A tyrosine on one of the target's helices lies at the center of this binding site, with an arginine beside it and a stretch of mostly nonpolar side chains nearby. The target is a HypC/HybG/HupF family hydrogenase formation chaperone from a Candidatus Aenigmatarchaeota archaeon, and the binder is a 64-residue minibinder. All structures and binding outcomes here come from computer prediction, not measurement.

Target sequence: MLSKAKKKKHLMIAISCLRQEGEKRPIFSPDVPTKKELELIKKGLKNGNIDEELLKKLFPMSYNGVTKYGFFEYFFYVHNKLINKLERYTHDKRLVEWCLAYPAKIVSKTNSKWVVKRIDDKKITTDSEAYPGIIIENELKIGDLIILHRNKIHMILSEKEFETALKYYNKYLREKETK

Starting binder: MLFTEKELRKLAKKYQKDILKDFGLTEEELENMSFEELKYVLAGYAYIYNNRRLANGEEIDPLD

Computed backbone of the complex, before any changes:
Amino acid sequence: MLSKAKKKKHLMIAISCLRQEGEKRPIFSPDVPTKKELELIKKGLKNGNIDEELLKKLFPMSYNGVTKYGFFEYFFYVHNKLINKLERYTHDKRLVEWCLAYPAKIVSKTNSKWVVKRIDDKKITTDSEAYPGIIIENELKIGDLIILHRNKIHMILSEKEFETALKYYNKYLREKETK
Amino acid sequence: MLFTEKELRKLAKKYQKDILKDFGLTEEELENMSFEELKYVLAGYAYIYNNRRLANGEEIDPLD
């Protein structure tokens, strides 16, 4: 169903959503992953061998969304539209801003933290890499086009990928403005 | 644009059977829920509802 490349892209962005022991989360969040599941995720990020059933279990909404819409349309349009609607229930605007997926550009680095500029012109100092021990930190450079999600950098995008992400993000923004 | 307590309780009533089943709640527990907790129950139900639609090949559908 998902290609090997799509499974990796999905895991790279979704991994910041793993529930950690003791974290308070909305009750719709998946259960805390087991030690074995954490090891499989870490191995999959490094070697690209990712069990599709594990993605379905740990990230059911995004798995179904990427399967139906593809990666870029789901994360920058469908996902963002759903996240934006959650503010109506929770009254938590900061949660929405944190959970949106943004195309962004790295503009500087300050003390092991990256400063990224979102396409809507806001600058954000990231919290860190998307997951401890991931390979992304060693590959990042000023000027890189990236995905920002949950205030972390998840993925480096080619120019063509960035244009695609912008297409769907702008579609989301256009619809947000009219509602 | 934010749901008021009255609006959230109306939505909880509209989707009551599914919410009770999905969250393992009794009718009394849902009716007596605080506004703060109800906010997250309804957000969680919206998430579950749309996950089911996507699993079935359907378009997402906001509850409102």

That tyrosine is target Y89, which the starting binder meets with its N-terminal loop, third helix and C-terminal loop. Each trial changes the parent, meaning the best design so far.

## Trial 1: Y47F

Binder Y47, in the third helix, rests against target F28 and M61. Should Y47F be avoided?

Not necessarily: predicted binding is about the same, and the parent stays. F47 adds packing against target L82, I83 and L86, while binder D64 loses its salt bridge to target R88. The gain and loss may offset each other.

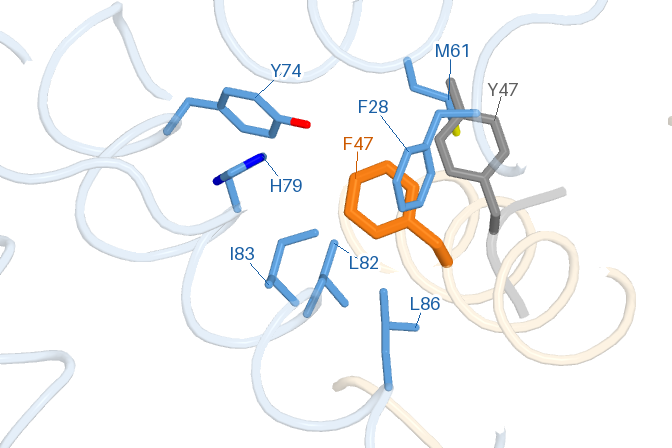
Y47F near target F28, M61, L82, I83 and L86, with the old side chain gray, the new one orange and target residues blue. These views use one predicted model apiece and draw its polar contacts as dashes; some don't hold up in repeat predictions, and the text doesn't count them.

## Trial 2: F3Y/L8E/Y40P/E58S

Binder F3 lies against target R88 and Y89 and makes backbone hydrogen bonds with R88 and H91. Binder Y40 contacts target T90, while L8 and E58 only graze target Y89 and K68, respectively. How would a version carrying F3Y/L8E/Y40P/E58S compare?

Its predicted affinity is far lower, and no reliable bound arrangement emerges. Proline may disrupt the third helix, though no change is tested alone.

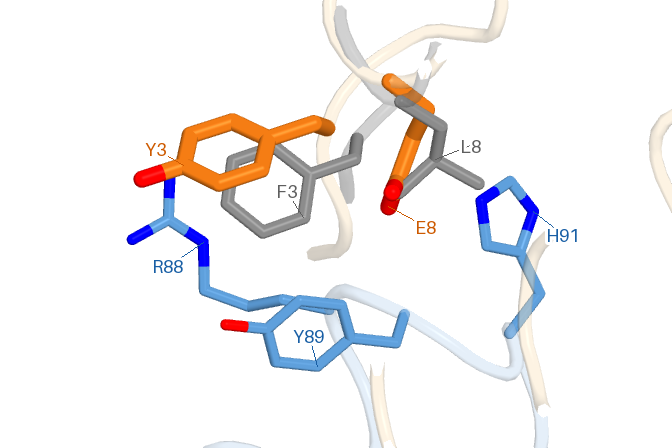
F3Y/L8E laid onto the parent's pose, beside target R88, Y89 and H91.

## Trial 3: L2Y/Y40R/Y47F

Binder L2, in the N-terminal loop, leans on target E87 and H91; Y40 meets target T90, and Y47 meets target F28 and M61. Does L2Y/Y40R/Y47F raise, lower or preserve binding?

It raises predicted binding and becomes the parent. Y2 keeps the packing and adds a hydrogen bond to target E87, F47 extends to target H79, L82, I83 and L86, and R40 only brushes target R25. Since Y47F alone is neutral, the gain probably needs at least one of the other changes.

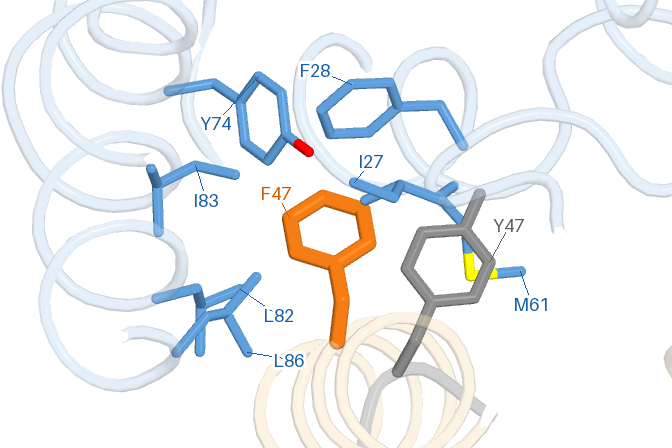
Y47F among target I27, F28, M61, L82, I83 and L86.

## Trial 4: P62D

Binder P62, in the C-terminal loop, hardly reaches target Y89. Does P62D tend to improve or spoil binding?

It improves predicted binding and is carried forward. D62 forms salt bridges with target K85 and R88 and a hydrogen bond with Y89. A carboxylate probably suits this spot because it complements the positive side chains along the target helix.

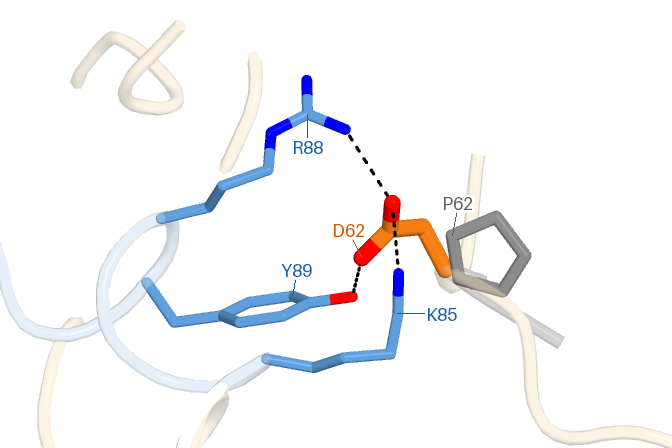
P62D beside target K85, R88 and Y89.

## Trial 5: F3H/R40F/L42A

Binder F3 sits against target R88 and Y89. In the third helix, R40 contacts target I27 and L42 skims target Y89. Should F3H/R40F/L42A be avoided?

Yes, predicted binding drops. H3 adds a hydrogen bond to target R88, F40 spreads over target R25, I27 and L95, and A42 meets target Y89. However, binder M1 loses its hydrogen bond to target R88, and D62 its bond to target Y89, which may outweigh the additions.

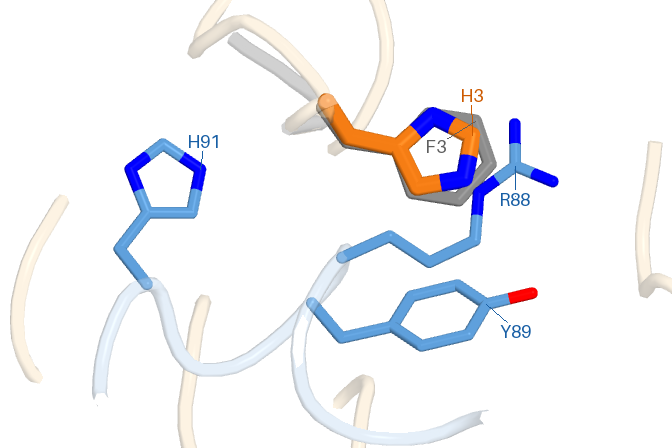
F3H beside target R88, Y89 and H91.

## Trial 6: M1H/N51H/L54V/A55E

Binder M1 hydrogen-bonds through its backbone to target R88. Late in the third helix, N51 contacts target M61, L54 contacts target L82 and makes a backbone bond to K68, and A55 grazes that lysine. How would affinity compare with M1H/N51H/L54V/A55E?

Predicted affinity is higher, making this the parent. H51 nestles against target M61, Y74 and L82, hydrogen-bonding to Y74 and the M61 backbone. H1 keeps the bond to target R88, V54's backbone bonds to target Y69, and E55 contacts target N64 while its backbone bonds to K68. Histidine's polar ring plausibly suits a spot offering both packing and hydrogen bonds, but the credit cannot be divided.

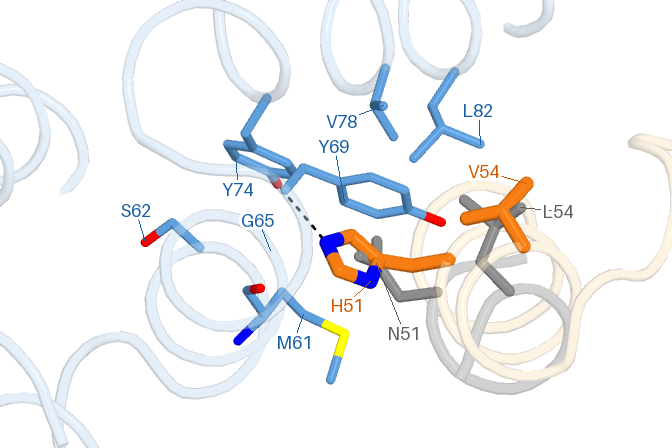
N51H/L54V near target M61, Y69, Y74 and L82.

## Trial 7: F3R/F23Y/K39Q/D62I

Binder F3 and D62 both engage target R88 and Y89, and D62 also pairs with target K85. F23, in the first helix, rests on target P30, and K39, in the third, on target T90 and H91. Does F3R/F23Y/K39Q/D62I raise, lower or preserve binding?

It lowers predicted binding sharply. R3 retains only packing on target Y89, I62 cannot form salt bridges, and Y23 leaves target P30. Q39 gains a hydrogen bond to the target H91 backbone, apparently too little to compensate.

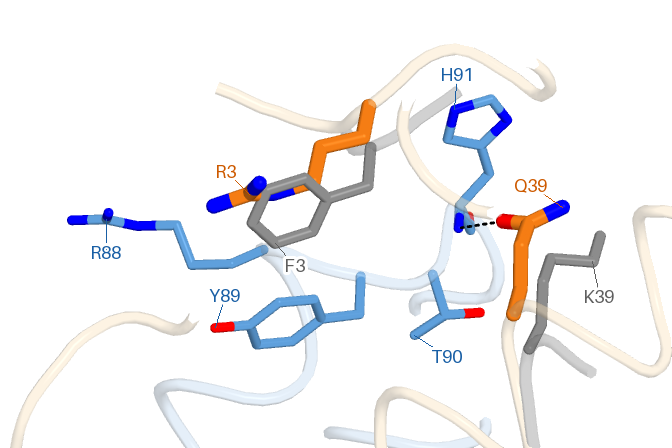
F3R/K39Q near target R88, Y89, T90 and H91.

## Trial 8: H1L/F35R/L63T

Binder H1 makes a backbone bond to target R88, and F35, in the third helix, brushes target H91. L63, near the C-terminus, lies against target Y89 and bonds to it through the backbone. Does H1L/F35R/L63T tend to help or harm?

It badly harms predicted binding. L1 keeps its bond and R35 finds no stable partner. T63 leaves target Y89, and binder D62 loses its salt bridge to target R88, suggesting that the smaller, polar threonine unsettles this loop.

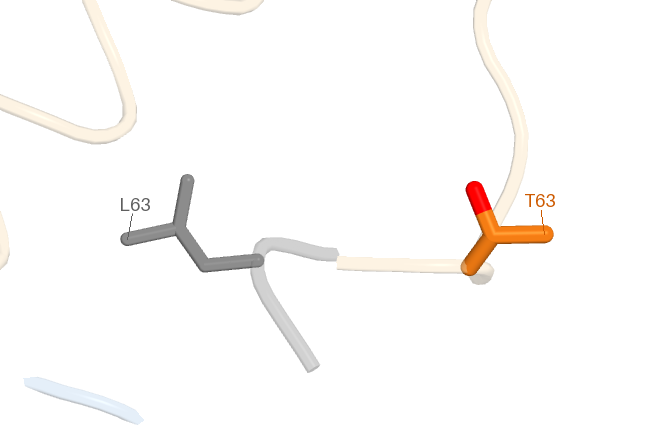
L63T, with the parent laid onto the new pose and no target residue close enough to draw.

## Trial 9: F3V/F35M/N50R/D62N

Binder F3 contacts target R88 and Y89, and D62 pairs with target K85 and R88. In the third helix, F35 and N50 just reach target H91 and L82, respectively. Should F3V/F35M/N50R/D62N be avoided?

Yes, predicted binding falls steeply. V3 preserves the old contacts, but M35 and N62 hold none steadily. R50 reaches target L82, K85 and Y89, yet brings its positive charge close to R88. Removing an acid and adding a base near this positive patch is a likely cause.

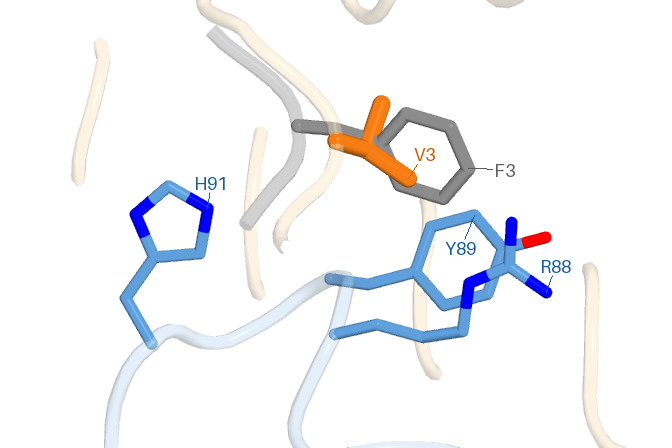
F3V beside target R88, Y89 and H91.

## Trial 10: L8A/F23L/N50L/L63I

Binder F23 rests on target P30 and L63 on target Y89, while L8 and N50 skim target Y89 and L82, respectively. How would a version with L8A/F23L/N50L/L63I compare?

Its predicted affinity is lower. A8 loses touch, L23 leaves target P30, and L50 meets target K85. I63 still packs against target Y89, but neither it nor binder D62 hydrogen-bonds to that tyrosine any longer. Keeping a side chain nonpolar may not be enough when its shape changes.

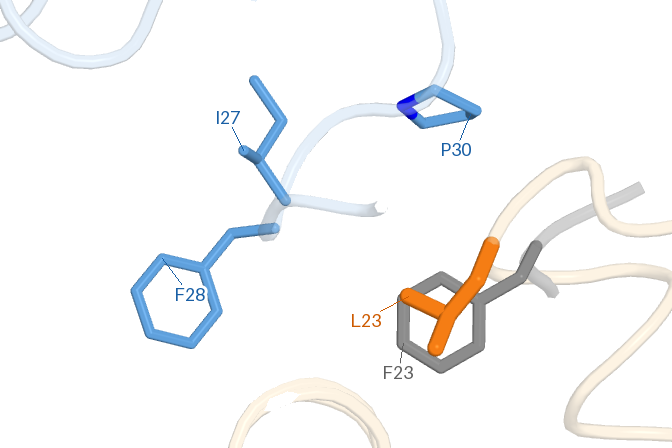
F23L near target I27, F28 and P30.

## Trial 11: H1Y/L25I/L42G/A43S

Binder H1 bonds to target R88, and L25, in a loop, grazes target R25. In the third helix, L42 and A43 lightly touch target Y89, with A43 also near target F28, L86 and T90. Does H1Y/L25I/L42G/A43S raise, lower or preserve binding?

It lowers predicted binding greatly. Y1, I25 and S43 pack against target R88, R25 and L86, respectively, but position 1 loses its hydrogen bond, as does binder Y2 with target E87. Binder D62's salt bridge to target R88 also goes. Glycine and serine may weaken the helix supporting the interface.

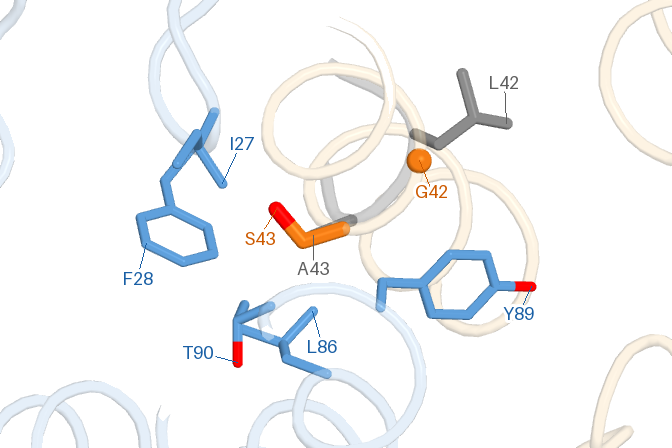
A43S/L42G near target F28, L86, Y89 and T90.

## Trial 12: D61E

Binder D61, in the C-terminal loop, scarcely meets target K85. Does D61E tend to improve or spoil binding?

It is predicted to do neither, so the parent stays. E61 has no lasting target contact, and keeping the charge at such a peripheral position probably alters little.

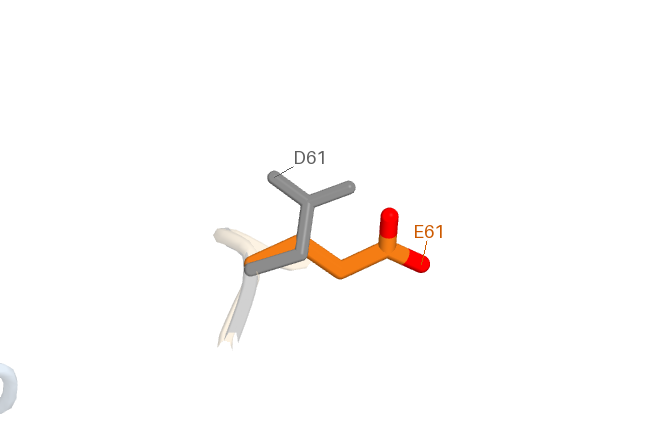
D61E, with no target residue close enough to draw.

## Trial 13: K39L/F47I/I48G/D62T

Binder F47 fits against target M61, H79, L82, I83 and L86, and I48 also contacts target M61. K39 lies on target T90 and H91, and D62 pairs with target K85 and R88. Should K39L/F47I/I48G/D62T be avoided?

Yes, predicted binding is far weaker, with no dependable bound structure. Shrinking the nonpolar side chains while removing the acid plausibly undermines both packing and charge pairing.

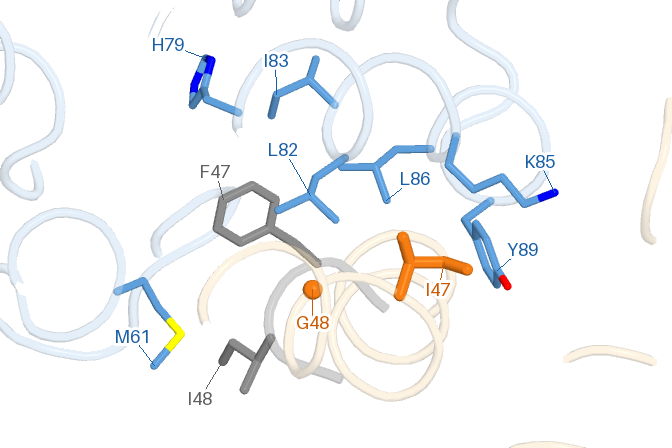
F47I/I48G laid onto the parent's pose, near target M61, H79, L82, I83 and L86.

## Trial 14: Y2R/D22E/K39S

Binder Y2 hydrogen-bonds to target E87 and leans on H91. K39 contacts target T90 and H91, and D22, in the first helix, brushes target P30. How would affinity compare with Y2R/D22E/K39S?

It is predicted to be lower. R2 leaves target E87, packs against R88 and H91, and approaches the like-charged target K93. S39 barely reaches the target, and E22 has no steady contact. Repulsion and lost packing may both contribute.

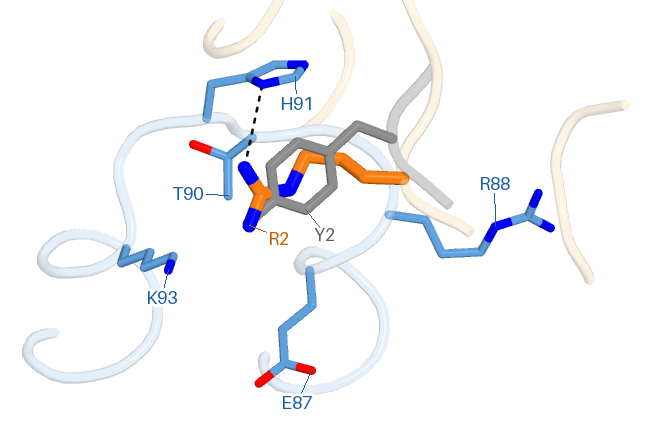
Y2R near target E87, R88, H91 and K93.

## Trial 15: Y2H/R40W/H51V

Binder Y2 hydrogen-bonds to target E87, H51 bonds to target Y74 and the M61 backbone, and R40 now just grazes target I27. Does Y2H/R40W/H51V raise, lower or preserve binding?

It lowers predicted binding by a wide margin. H2 keeps its packing without the hydrogen bond, and V51 retains only packing on target M61. W40 covers target R25, I27 and L95, but that apparently cannot replace the lost polar contacts.

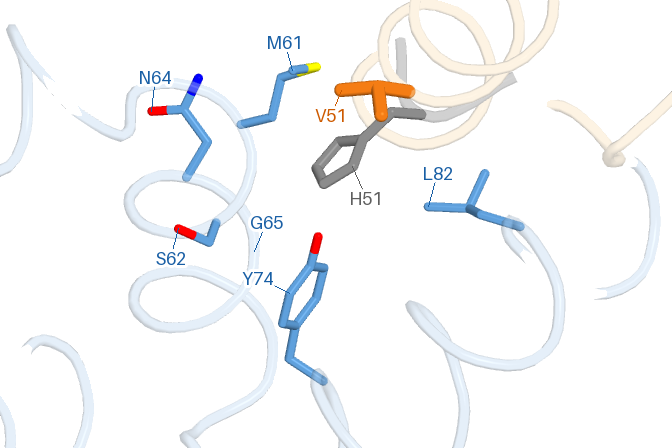
H51V near target M61, Y74 and L82.

## What the target wants

The best design comes from trial 6 and is predicted to bind far better than the start, with a confidently modelled interface. It carries M1H/L2Y/Y40R/Y47F/N51H/L54V/A55E/P62D.

Final binder: HYFTEKELRKLAKKYQKDILKDFGLTEEELENMSFEELKRVLAGYAFIYNHRRVENGEEIDDLD

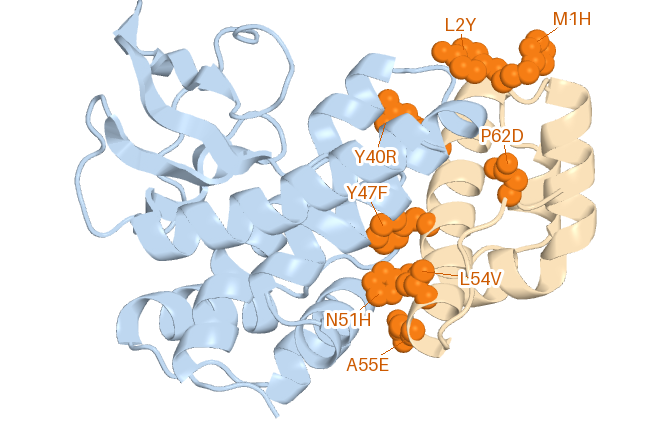
The final complex, with the target pale blue, the binder pale orange and side chains that differ from the start as orange spheres.

The predictions most clearly favor aspartate at binder position 62, facing target K85, R88 and Y89, since this is the only gain traced to a single change. Other preferences are inferred from grouped changes. Binder F3, A46 and L63 supply nonpolar packing around target Y89, while backbone hydrogen bonds at positions 1 and 3 hold target R88. Binder F47 and I48 cover the nonpolar patch around target M61, although tyrosine at 47 does about as well in the starting design.

At the edges, the predictions favor rings that also hydrogen-bond: binder Y2 toward target E87, and H51 toward target Y74 and M61. They also favor keeping binder F23 against target P30 and the long K39 side chain over target T90 and H91. They disfavor losing the acid at 62, placing arginine near target R88 or K93, and putting proline or glycine in the third helix. Large aromatic side chains at 40 add contacts, but appear only in designs predicted to bind less well than their parents when they replace R40.